# Side-chain swaps in a minibinder against a Thermoanaerobaculum SCP2 domain-containing protein

Target sequence: MELAKLFSQEGGEALRAAINAQERWQKEAAGWTAALGLVVEQSAGSQALLVKLENGTCQEVRPVAEAELEHADFVLRGSESLWRGILSGQVDPVGAVFMGKLKVARGNVMALSARTGAARLLLETAKGVLEGLA

Starting binder, 65 residues: DEVEIFYDKEYNTIYIRYKKPDPENEDGYRVIIAKFNKDTKEYDFYELDKDGISQPISKEDVILN

Computed backbone of the complex, before any changes:
């Protein structure tokens, strides 16, 4: 599994389109306006993905430098191996937060917990996108 | 020392975190997942290993001490 394929312009656009096509997303993300950052820690830096939501619609998903997440509402940060586990379906992301392995580096954990359904669907959709990329 | 519980009602799953009384423990916490099984009408229990992967455990292993 190569996370770089998801953390790319192509991967980001594929995720944006796929999540908006999900019927469940309309319910799970209803009314949610937020900027989310997904950060993968690496030995020589990080990879990051910005996900912009406006009123339940995913407006943009693109790779960014971690510094560009300064104003994100939520940032989820974890190791590369952890993200591989999450995006392969082996690791429960809520469980990973509880363990402290997936850190809510920015944003209120309780506020994010109100949107766990949307967050899980986003990660499940990202798994499908990653599997579809050649 | 405290037990922390979170119920994810959309997935009918209970997350339980508590500090294991073992000063040699690297993480200092156990994380248990209780997932409701509609077929048996009982909860199935799992413990997260160090990599965050769910490992089946018995109900006896959930007892807090």
């Amino acid at each position: 599994m190569e996370l770089a394929k998801l953390f790319s312009q192509e991967g980001g656009e594929a995720l944006r389109a796929a999540i908006n096509a999900q019927e469940r997303w309309q319910k799970e993300a209803a009314g949610w306006t937020a900027a989310l950052g997904l950060v993968v820690e690496q030995s020589a830096g990080s990879q990051a993905l910005l996900v912009k939501l406006e009123n339940g619609t995913c407006q943009e998903v693109r790779p960014v430098a971690e510094a560009e997440l300064e104003h994100a509402d939520f940032v989820l940060r974890g190791s590369e191996s952890l993200w591989r586990g999450i995006l392969s379906g082996q690791v429960d992301p809520v469980g990973a937060v509880f363990m402290g392995k997936l850190k809510v580096a920015r944003g209120n954990v309780m506020a994010l917990s109100a949107r766990t359904g949307a967050a899980r669907l986003l990660l499940e959709t990202a798994k499908g996108v990653l599997e579809g990329l050649a | 020392d405290e037990v922390e519980i979170f119920y994810d009602k959309e997935y009918n799953t209970i997350y339980i975190r508590y500090k294991k009384p073992d000063p040699e423990n690297e993480d200092g916490y156990r994380v248990i997942i209780a997932k409701f099984n509609k077929d048996t009408k009982e909860y199935d229990f799992y413990e997260l290993d160090k990599d965050g992967i769910s490992q089946p455990i018995s109900k006896e292993d959930v007892i807090l001490n």

The site is largely helical, with a nonpolar patch (target V94, G95, F98 and M99) accompanied by the charged target residues D92 and R120. The binder meets it mainly with side chains from its β-strands. All structures and outcomes here are computed from modelled interfaces rather than measured.

Each variant makes one or more swaps in the incumbent, the best binder design so far.

## I33K/G52H

Binder I33, in strand 3, rests against target D92, while G52, in strand 5, grazes target Q90, V91, D92 and M99. The I33K/G52H mutant should bind less avidly than the incumbent. No reliable pose emerges, so neither swap can be singled out.

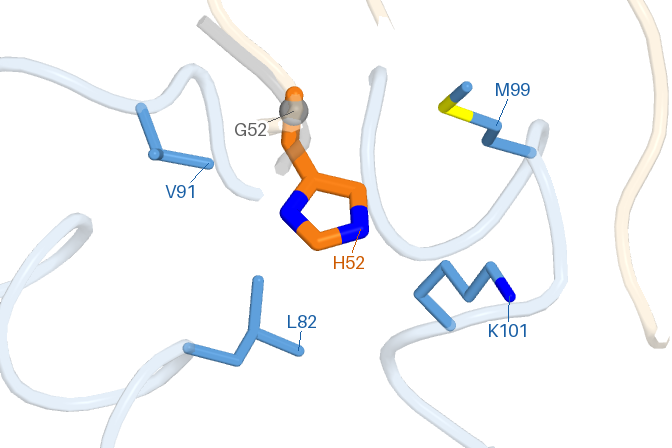
G52H with target L82, V91, M99 and K101; close-ups show the old side chain gray, the new one orange and target residues blue. Throughout, dashed lines are the polar contacts of just the one model drawn; the description keeps to bonds found in a majority of the models.

## I63V

Binder I63 lies in the helix and has no lasting contact with the target. After I63V, the predicted complex stays about as stable as before. Valine makes no steady contact either, so the lost methyl group probably matters little.

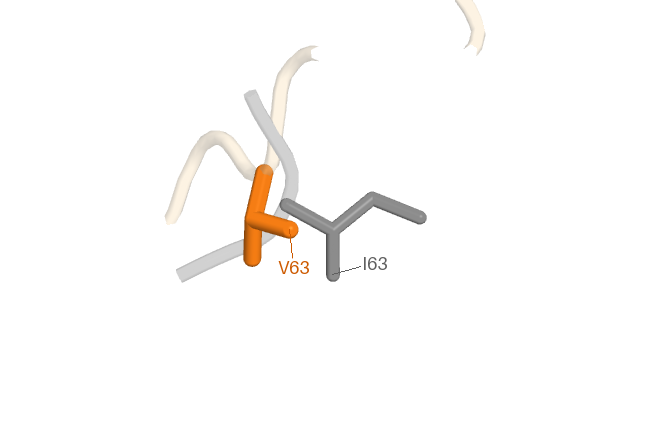
I63V, with no target residue close enough to draw.

## R17Y/D51E

Binder R17, in strand 2, lies against target F98 and hydrogen-bonds to its backbone. Loop residue D51 brushes target L82 and V91. With R17Y/D51E, predicted binding weakens sharply. The binder cannot be placed with confidence, leaving no contacts to explain the loss.

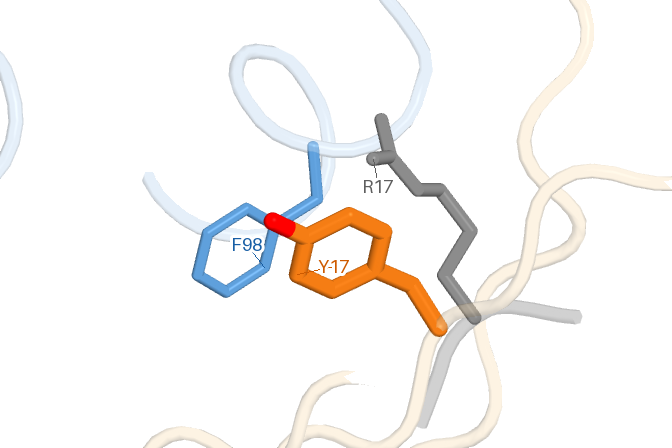
R17Y with target F98.

## R17K/D49T

This variant changes binder R17, with its hydrogen bond to target F98, and D49, a strand 4 residue that skims target M99. The model suggests that R17K/D49T leaves affinity about where it was. Lysine keeps the packing without the hydrogen bond, which implies that the bond is dispensable.

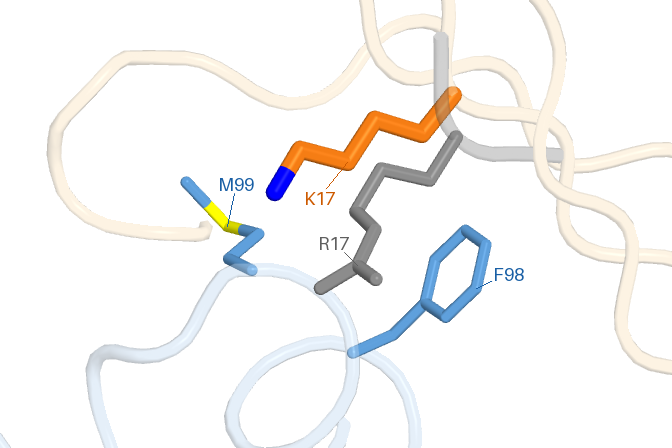
R17K with target F98 and M99.

## F6Q/L48A

Binder F6, in strand 1, sits against target V94, F98 and S113, and L48, in strand 4, covers target G95 and M99. Benchmarked against the incumbent, F6Q/L48A ranks far lower for predicted binding. It yields no dependable pose. Losing two large hydrophobic side chains probably uncovers the nonpolar patch, though their shares cannot be separated.

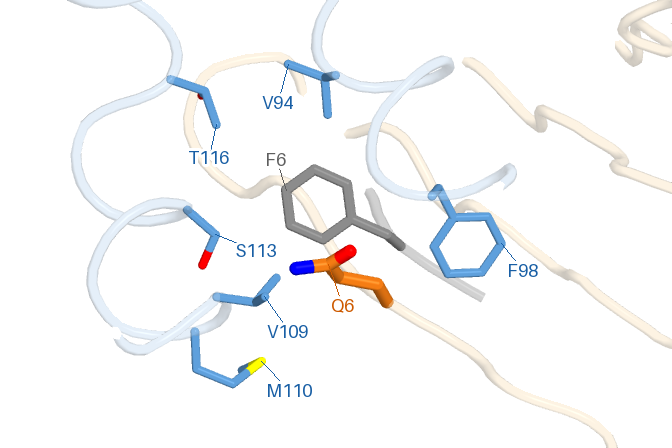
F6Q with target V94, F98, V109, M110, S113 and T116.

## I33N

Binder I33, which leans on target D92, now changes alone. The I33N mutant should bind far less avidly than the incumbent. The pose is too uncertain to show why. One possibility is that asparagine, a poor strand former, unsettles the binder's sheet.

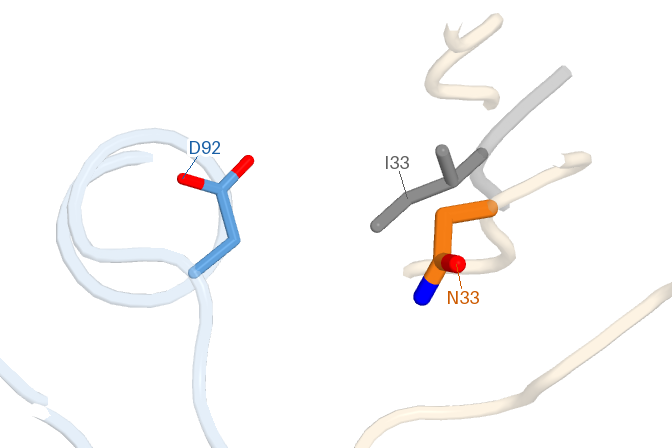
I33N with target D92.

## Y11V

Binder loop residue Y11 hydrogen-bonds to target R24 and lies against target R120. Owing to Y11V, the modelled complex strengthens, and this variant becomes the incumbent.

Valine keeps the R120 contact and gives up the hydrogen bond. Elsewhere, binder E10 settles against target G117, and binder I33 eases away from target D92. A compact nonpolar residue may let the loop seat more comfortably.

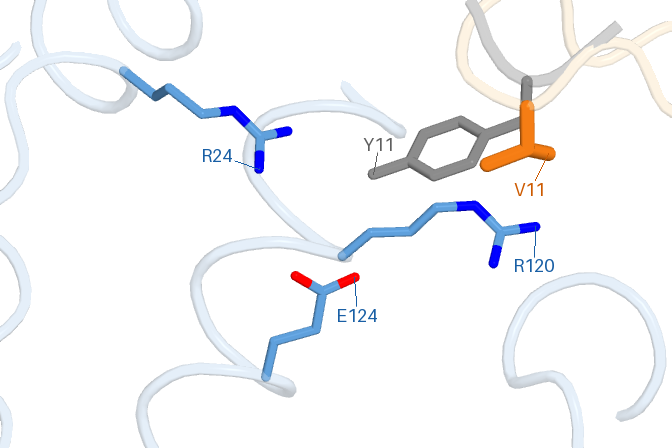
Y11V with target R24, R120 and E124.

## R17Y/D51N

In the new incumbent, binder R17 rests on target F98, and D51 lightly touches target L82, V91 and K101. With R17Y/D51N, computed binding weakens greatly.

Tyrosine still meets target F98, and asparagine grazes only target V91, so the contacts do not account for so large a drop. Both R17Y variants fare badly, hinting that a rigid, neutral ring is a poor substitute for a flexible cation, but both also alter D51.

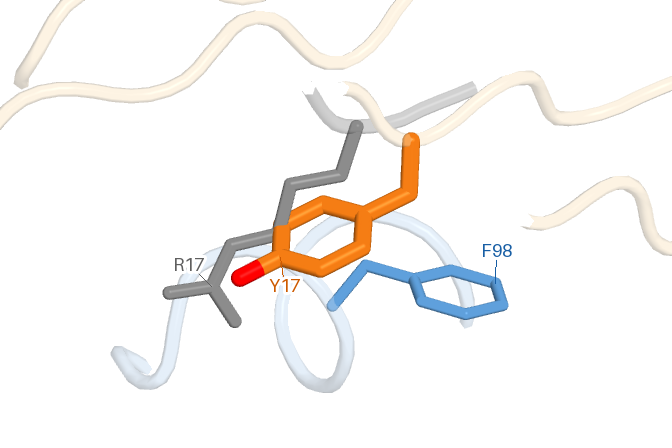
R17Y with target F98.

## E4I/E10S

Binder E4, in strand 1, just reaches target F98. Loop residue E10 contacts target G117 and sits near the like charge of target E28. The model suggests that E4I/E10S leaves affinity higher than before, and both swaps are carried forward.

Isoleucine remains marginal to target F98, while serine skims target T116, G117 and R120. Relief of charge repulsion is a plausible reason, although neither swap is tested alone.

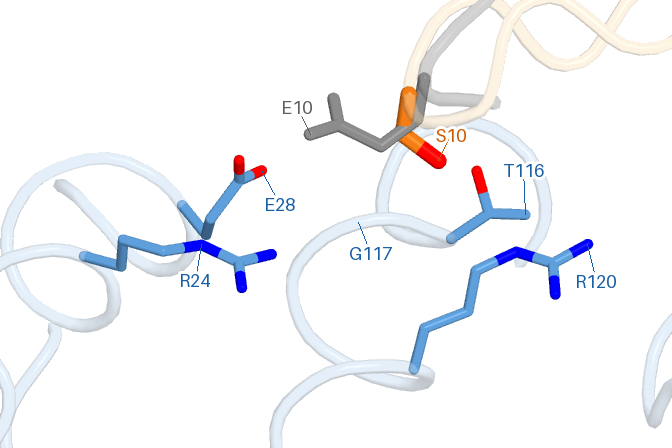
E10S with target R24, E28, T116, G117 and R120.

## D1N/E24K

Binder D1 and E24 are loop residues without steady target contacts. Set against the incumbent, D1N/E24K ranks about equally for predicted binding. Neither replacement engages the target, suggesting that charge at these outlying positions matters little.

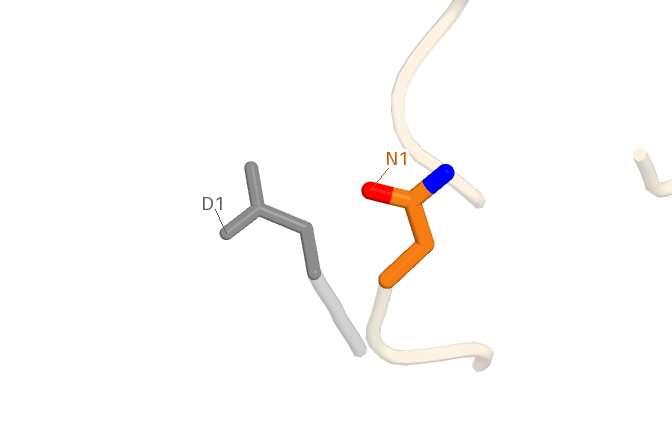
D1N, with no target residue within drawing range.

## D8A/S10A

Binder D8, in strand 1, forms a salt bridge with target R120 and both touches and hydrogen-bonds to target T116. Binder S10 brushes target T116, G117 and R120. The D8A/S10A mutant should bind much less avidly than the incumbent.

A8 merely grazes target T116, and A10 grazes target E28 and G117. Loss of the aspartate's polar bonds is the likeliest cause, though S10A may contribute.

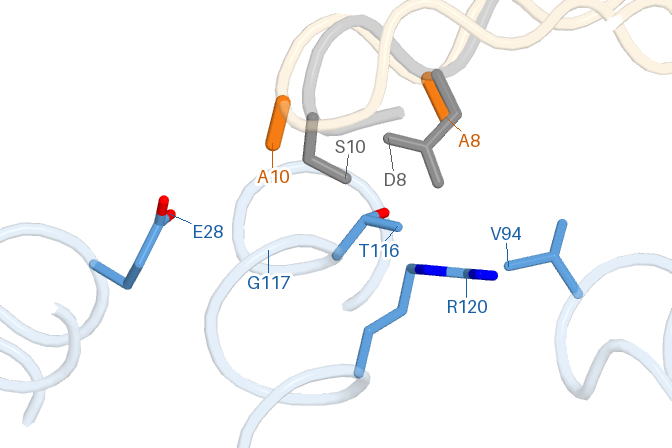
D8A/S10A with target E28, V94, T116, G117 and R120.

## Y29I/G52V

Binder Y29, in strand 3, has no steady partner, and G52 only skims target Q90, V91, D92, M99 and K101. Owing to Y29I/G52V, the predicted complex strengthens, and both swaps join the incumbent.

V52 nestles against target V91, A96, M99 and K101, whereas I29 just reaches target F98. Binder I53 gains contact with target Q90, and binder K50 loses a backbone hydrogen bond to target K101. Valine probably fills a largely nonpolar space that glycine leaves empty, but a contribution from I29 cannot be excluded.

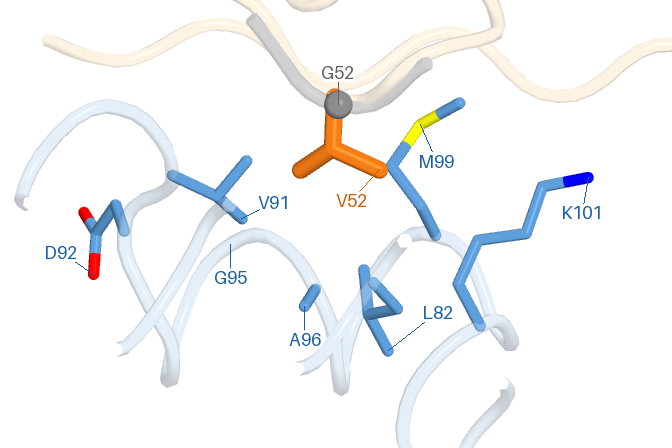
G52V with target L82, V91, D92, G95, A96, M99 and K101.

## V11E/V52G

Binder V11 rests on target R120, and V52 on target V91, A96, M99 and K101. With V11E/V52G, binding is expected to weaken.

Glutamate keeps the R120 contact but approaches the negative charge of target E124. Glycine gives up the valine's packing, and binder I53 loses target Q90, although the backbone bond from binder K50 to target K101 returns. Repulsion and lost packing may both contribute.

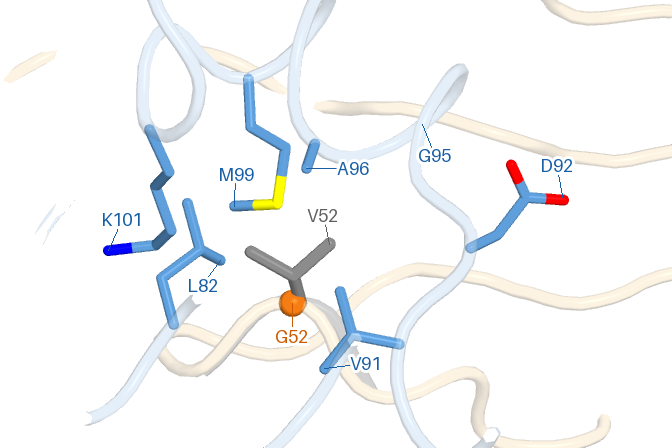
V52G with target L82, V91, D92, G95, A96, M99 and K101.

## D8S

Binder D8, the partner of target T116 and R120, is swapped alone. The model suggests that D8S leaves affinity lower than before. Serine makes only glancing contact with both, forming neither the hydrogen bond nor the salt bridge. A short hydroxyl side chain apparently cannot replace the carboxylate.

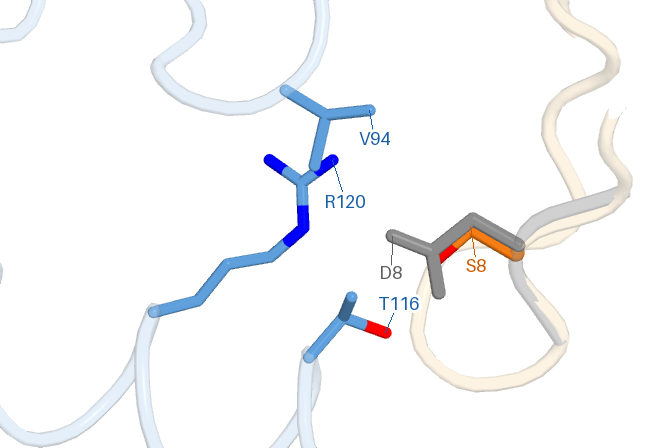
D8S with target V94, T116 and R120.

## I33K

In the present incumbent, binder I33 scarcely reaches target D92. Benchmarked against it, I33K ranks about equally for predicted binding and is not kept.

Lysine forms a salt bridge with target D92, whose benefit may be offset by the cost of desolvating the charges and ordering a flexible chain. This casts suspicion on the bulky histidine in I33K/G52H, although that variant has a different background.

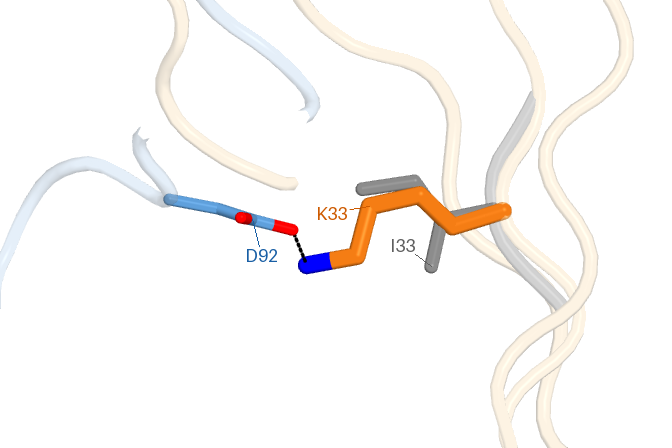
I33K with target D92.

## Y15Q/R17L

Binder Y15, in strand 2, hydrogen-bonds to target D92 and R120 and lies across target D92, V94, G95 and F98. Binder R17 also contacts F98. The Y15Q/R17L mutant should bind far less avidly than the incumbent.

Glutamine only brushes target D92 and R120, while leucine meets target V94 and F98. The pose shifts: binder F6 loses target F98, S113 and T116, binder E2 and K19 reach target F98, and binder V52 adds target G95. Tyrosine's ring and hydroxyl probably help to position the sheet, but R17L may share the blame.

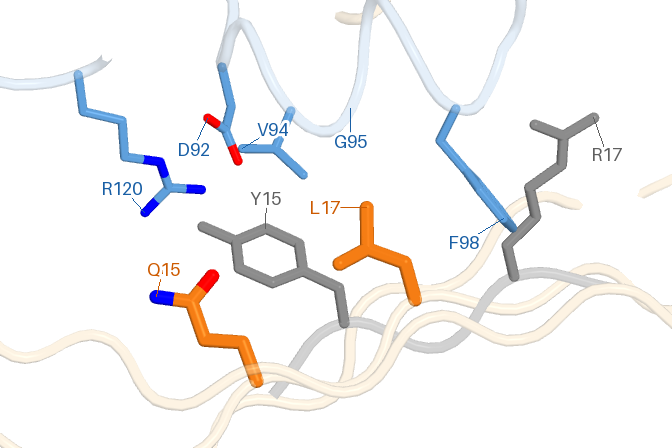
Y15Q/R17L with target D92, V94, G95, F98 and R120, the old binder overlaid on the new pose.

## V31Y

Binder V31, in strand 3, sits against target F98 and M99. After V31Y, the modelled complex stays about as stable as before, and valine is retained. Tyrosine meets the same pair, so there seems to be room for a ring but no reward for it.

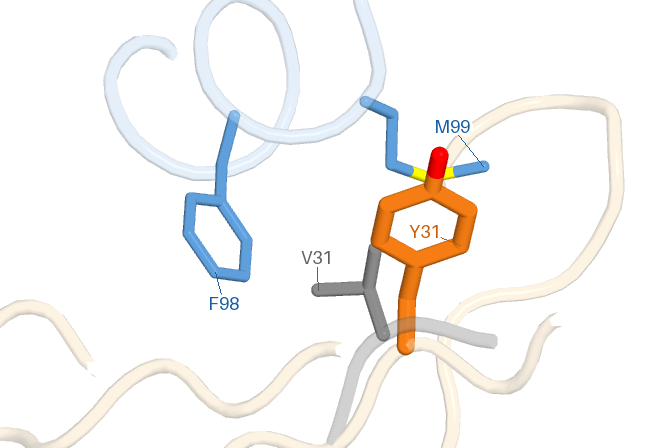
V31Y with target F98 and M99.

## R17G/D49Q

Binder R17 lies along target F98, and D49 skims target M99. With R17G/D49Q, predicted binding weakens sharply. Glycine hardly reaches F98, while glutamine stays as peripheral as aspartate. Lost packing and a more flexible strand 2 are plausible causes, though R17G is not tested alone.

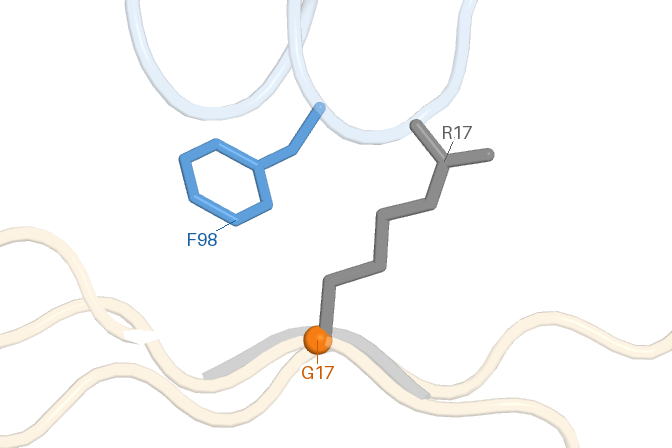
R17G with target F98.

## D49G

Binder D49, with its faint contact to target M99, now changes alone. The model suggests that D49G leaves affinity about where it was, and the incumbent stands. Glycine retains that faint contact. Such tolerance points toward position 17 as the source of the loss in R17G/D49Q.

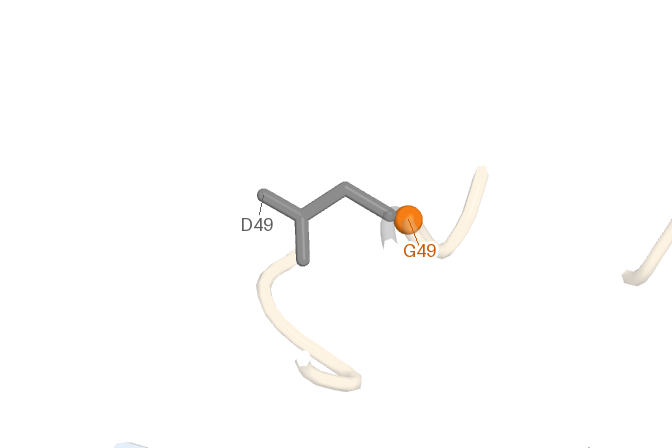
D49G, with no target residue near enough to show.

## The resulting design

The best design carries E4I/E10S/Y11V/Y29I/G52V. It ranks far above the starting binder for predicted binding, and its interface is modelled with confidence.

Final sequence: DEVIIFYDKSVNTIYIRYKKPDPENEDGIRVIIAKFNKDTKEYDFYELDKDVISQPISKEDVILN

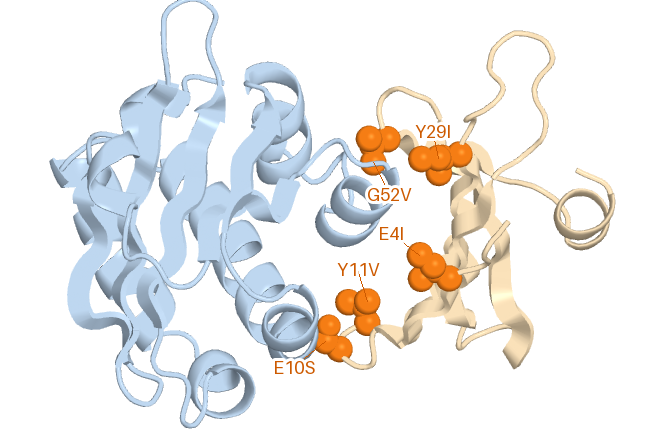
The whole final complex, with the target pale blue, the binder pale orange and side chains that differ from the start as orange spheres.

## What this target wants from a binder

The predictions favor a sheet that covers the target's nonpolar patch with aromatic and aliphatic side chains. Binder F6 and Y15 lie over target V94 and F98, binder V31 meets target F98 and M99, and binder L48 covers target G95 and M99. Valine at binder position 52, introduced together with I29, extends this surface to target V91, A96 and K101, with binder I53 alongside on target Q90. At binder position 17, a long, flexible cation, either arginine or lysine, suits target F98.

The favored polar contacts center on target R120. It pairs with the carboxylate of binder D8, which also bonds to target T116, and with the hydroxyl of binder Y15, which also bonds to target D92. Beside R120, a compact valine is preferred to tyrosine at binder position 11.

The predictions disfavor removing the carboxylate at binder position 8 or placing asparagine at 33. Paired swaps also argue, less directly, against acidic residues at binder positions 10 and 11, near target E28 and E124, against shrinking binder F6, Y15 or L48, against tyrosine, leucine or glycine at 17, and against glycine or histidine at 52. Swaps at binder positions 1, 24, 49 and 63 appear to offer little, and neither a larger residue at 31 nor an added salt bridge at 33 raises predicted affinity.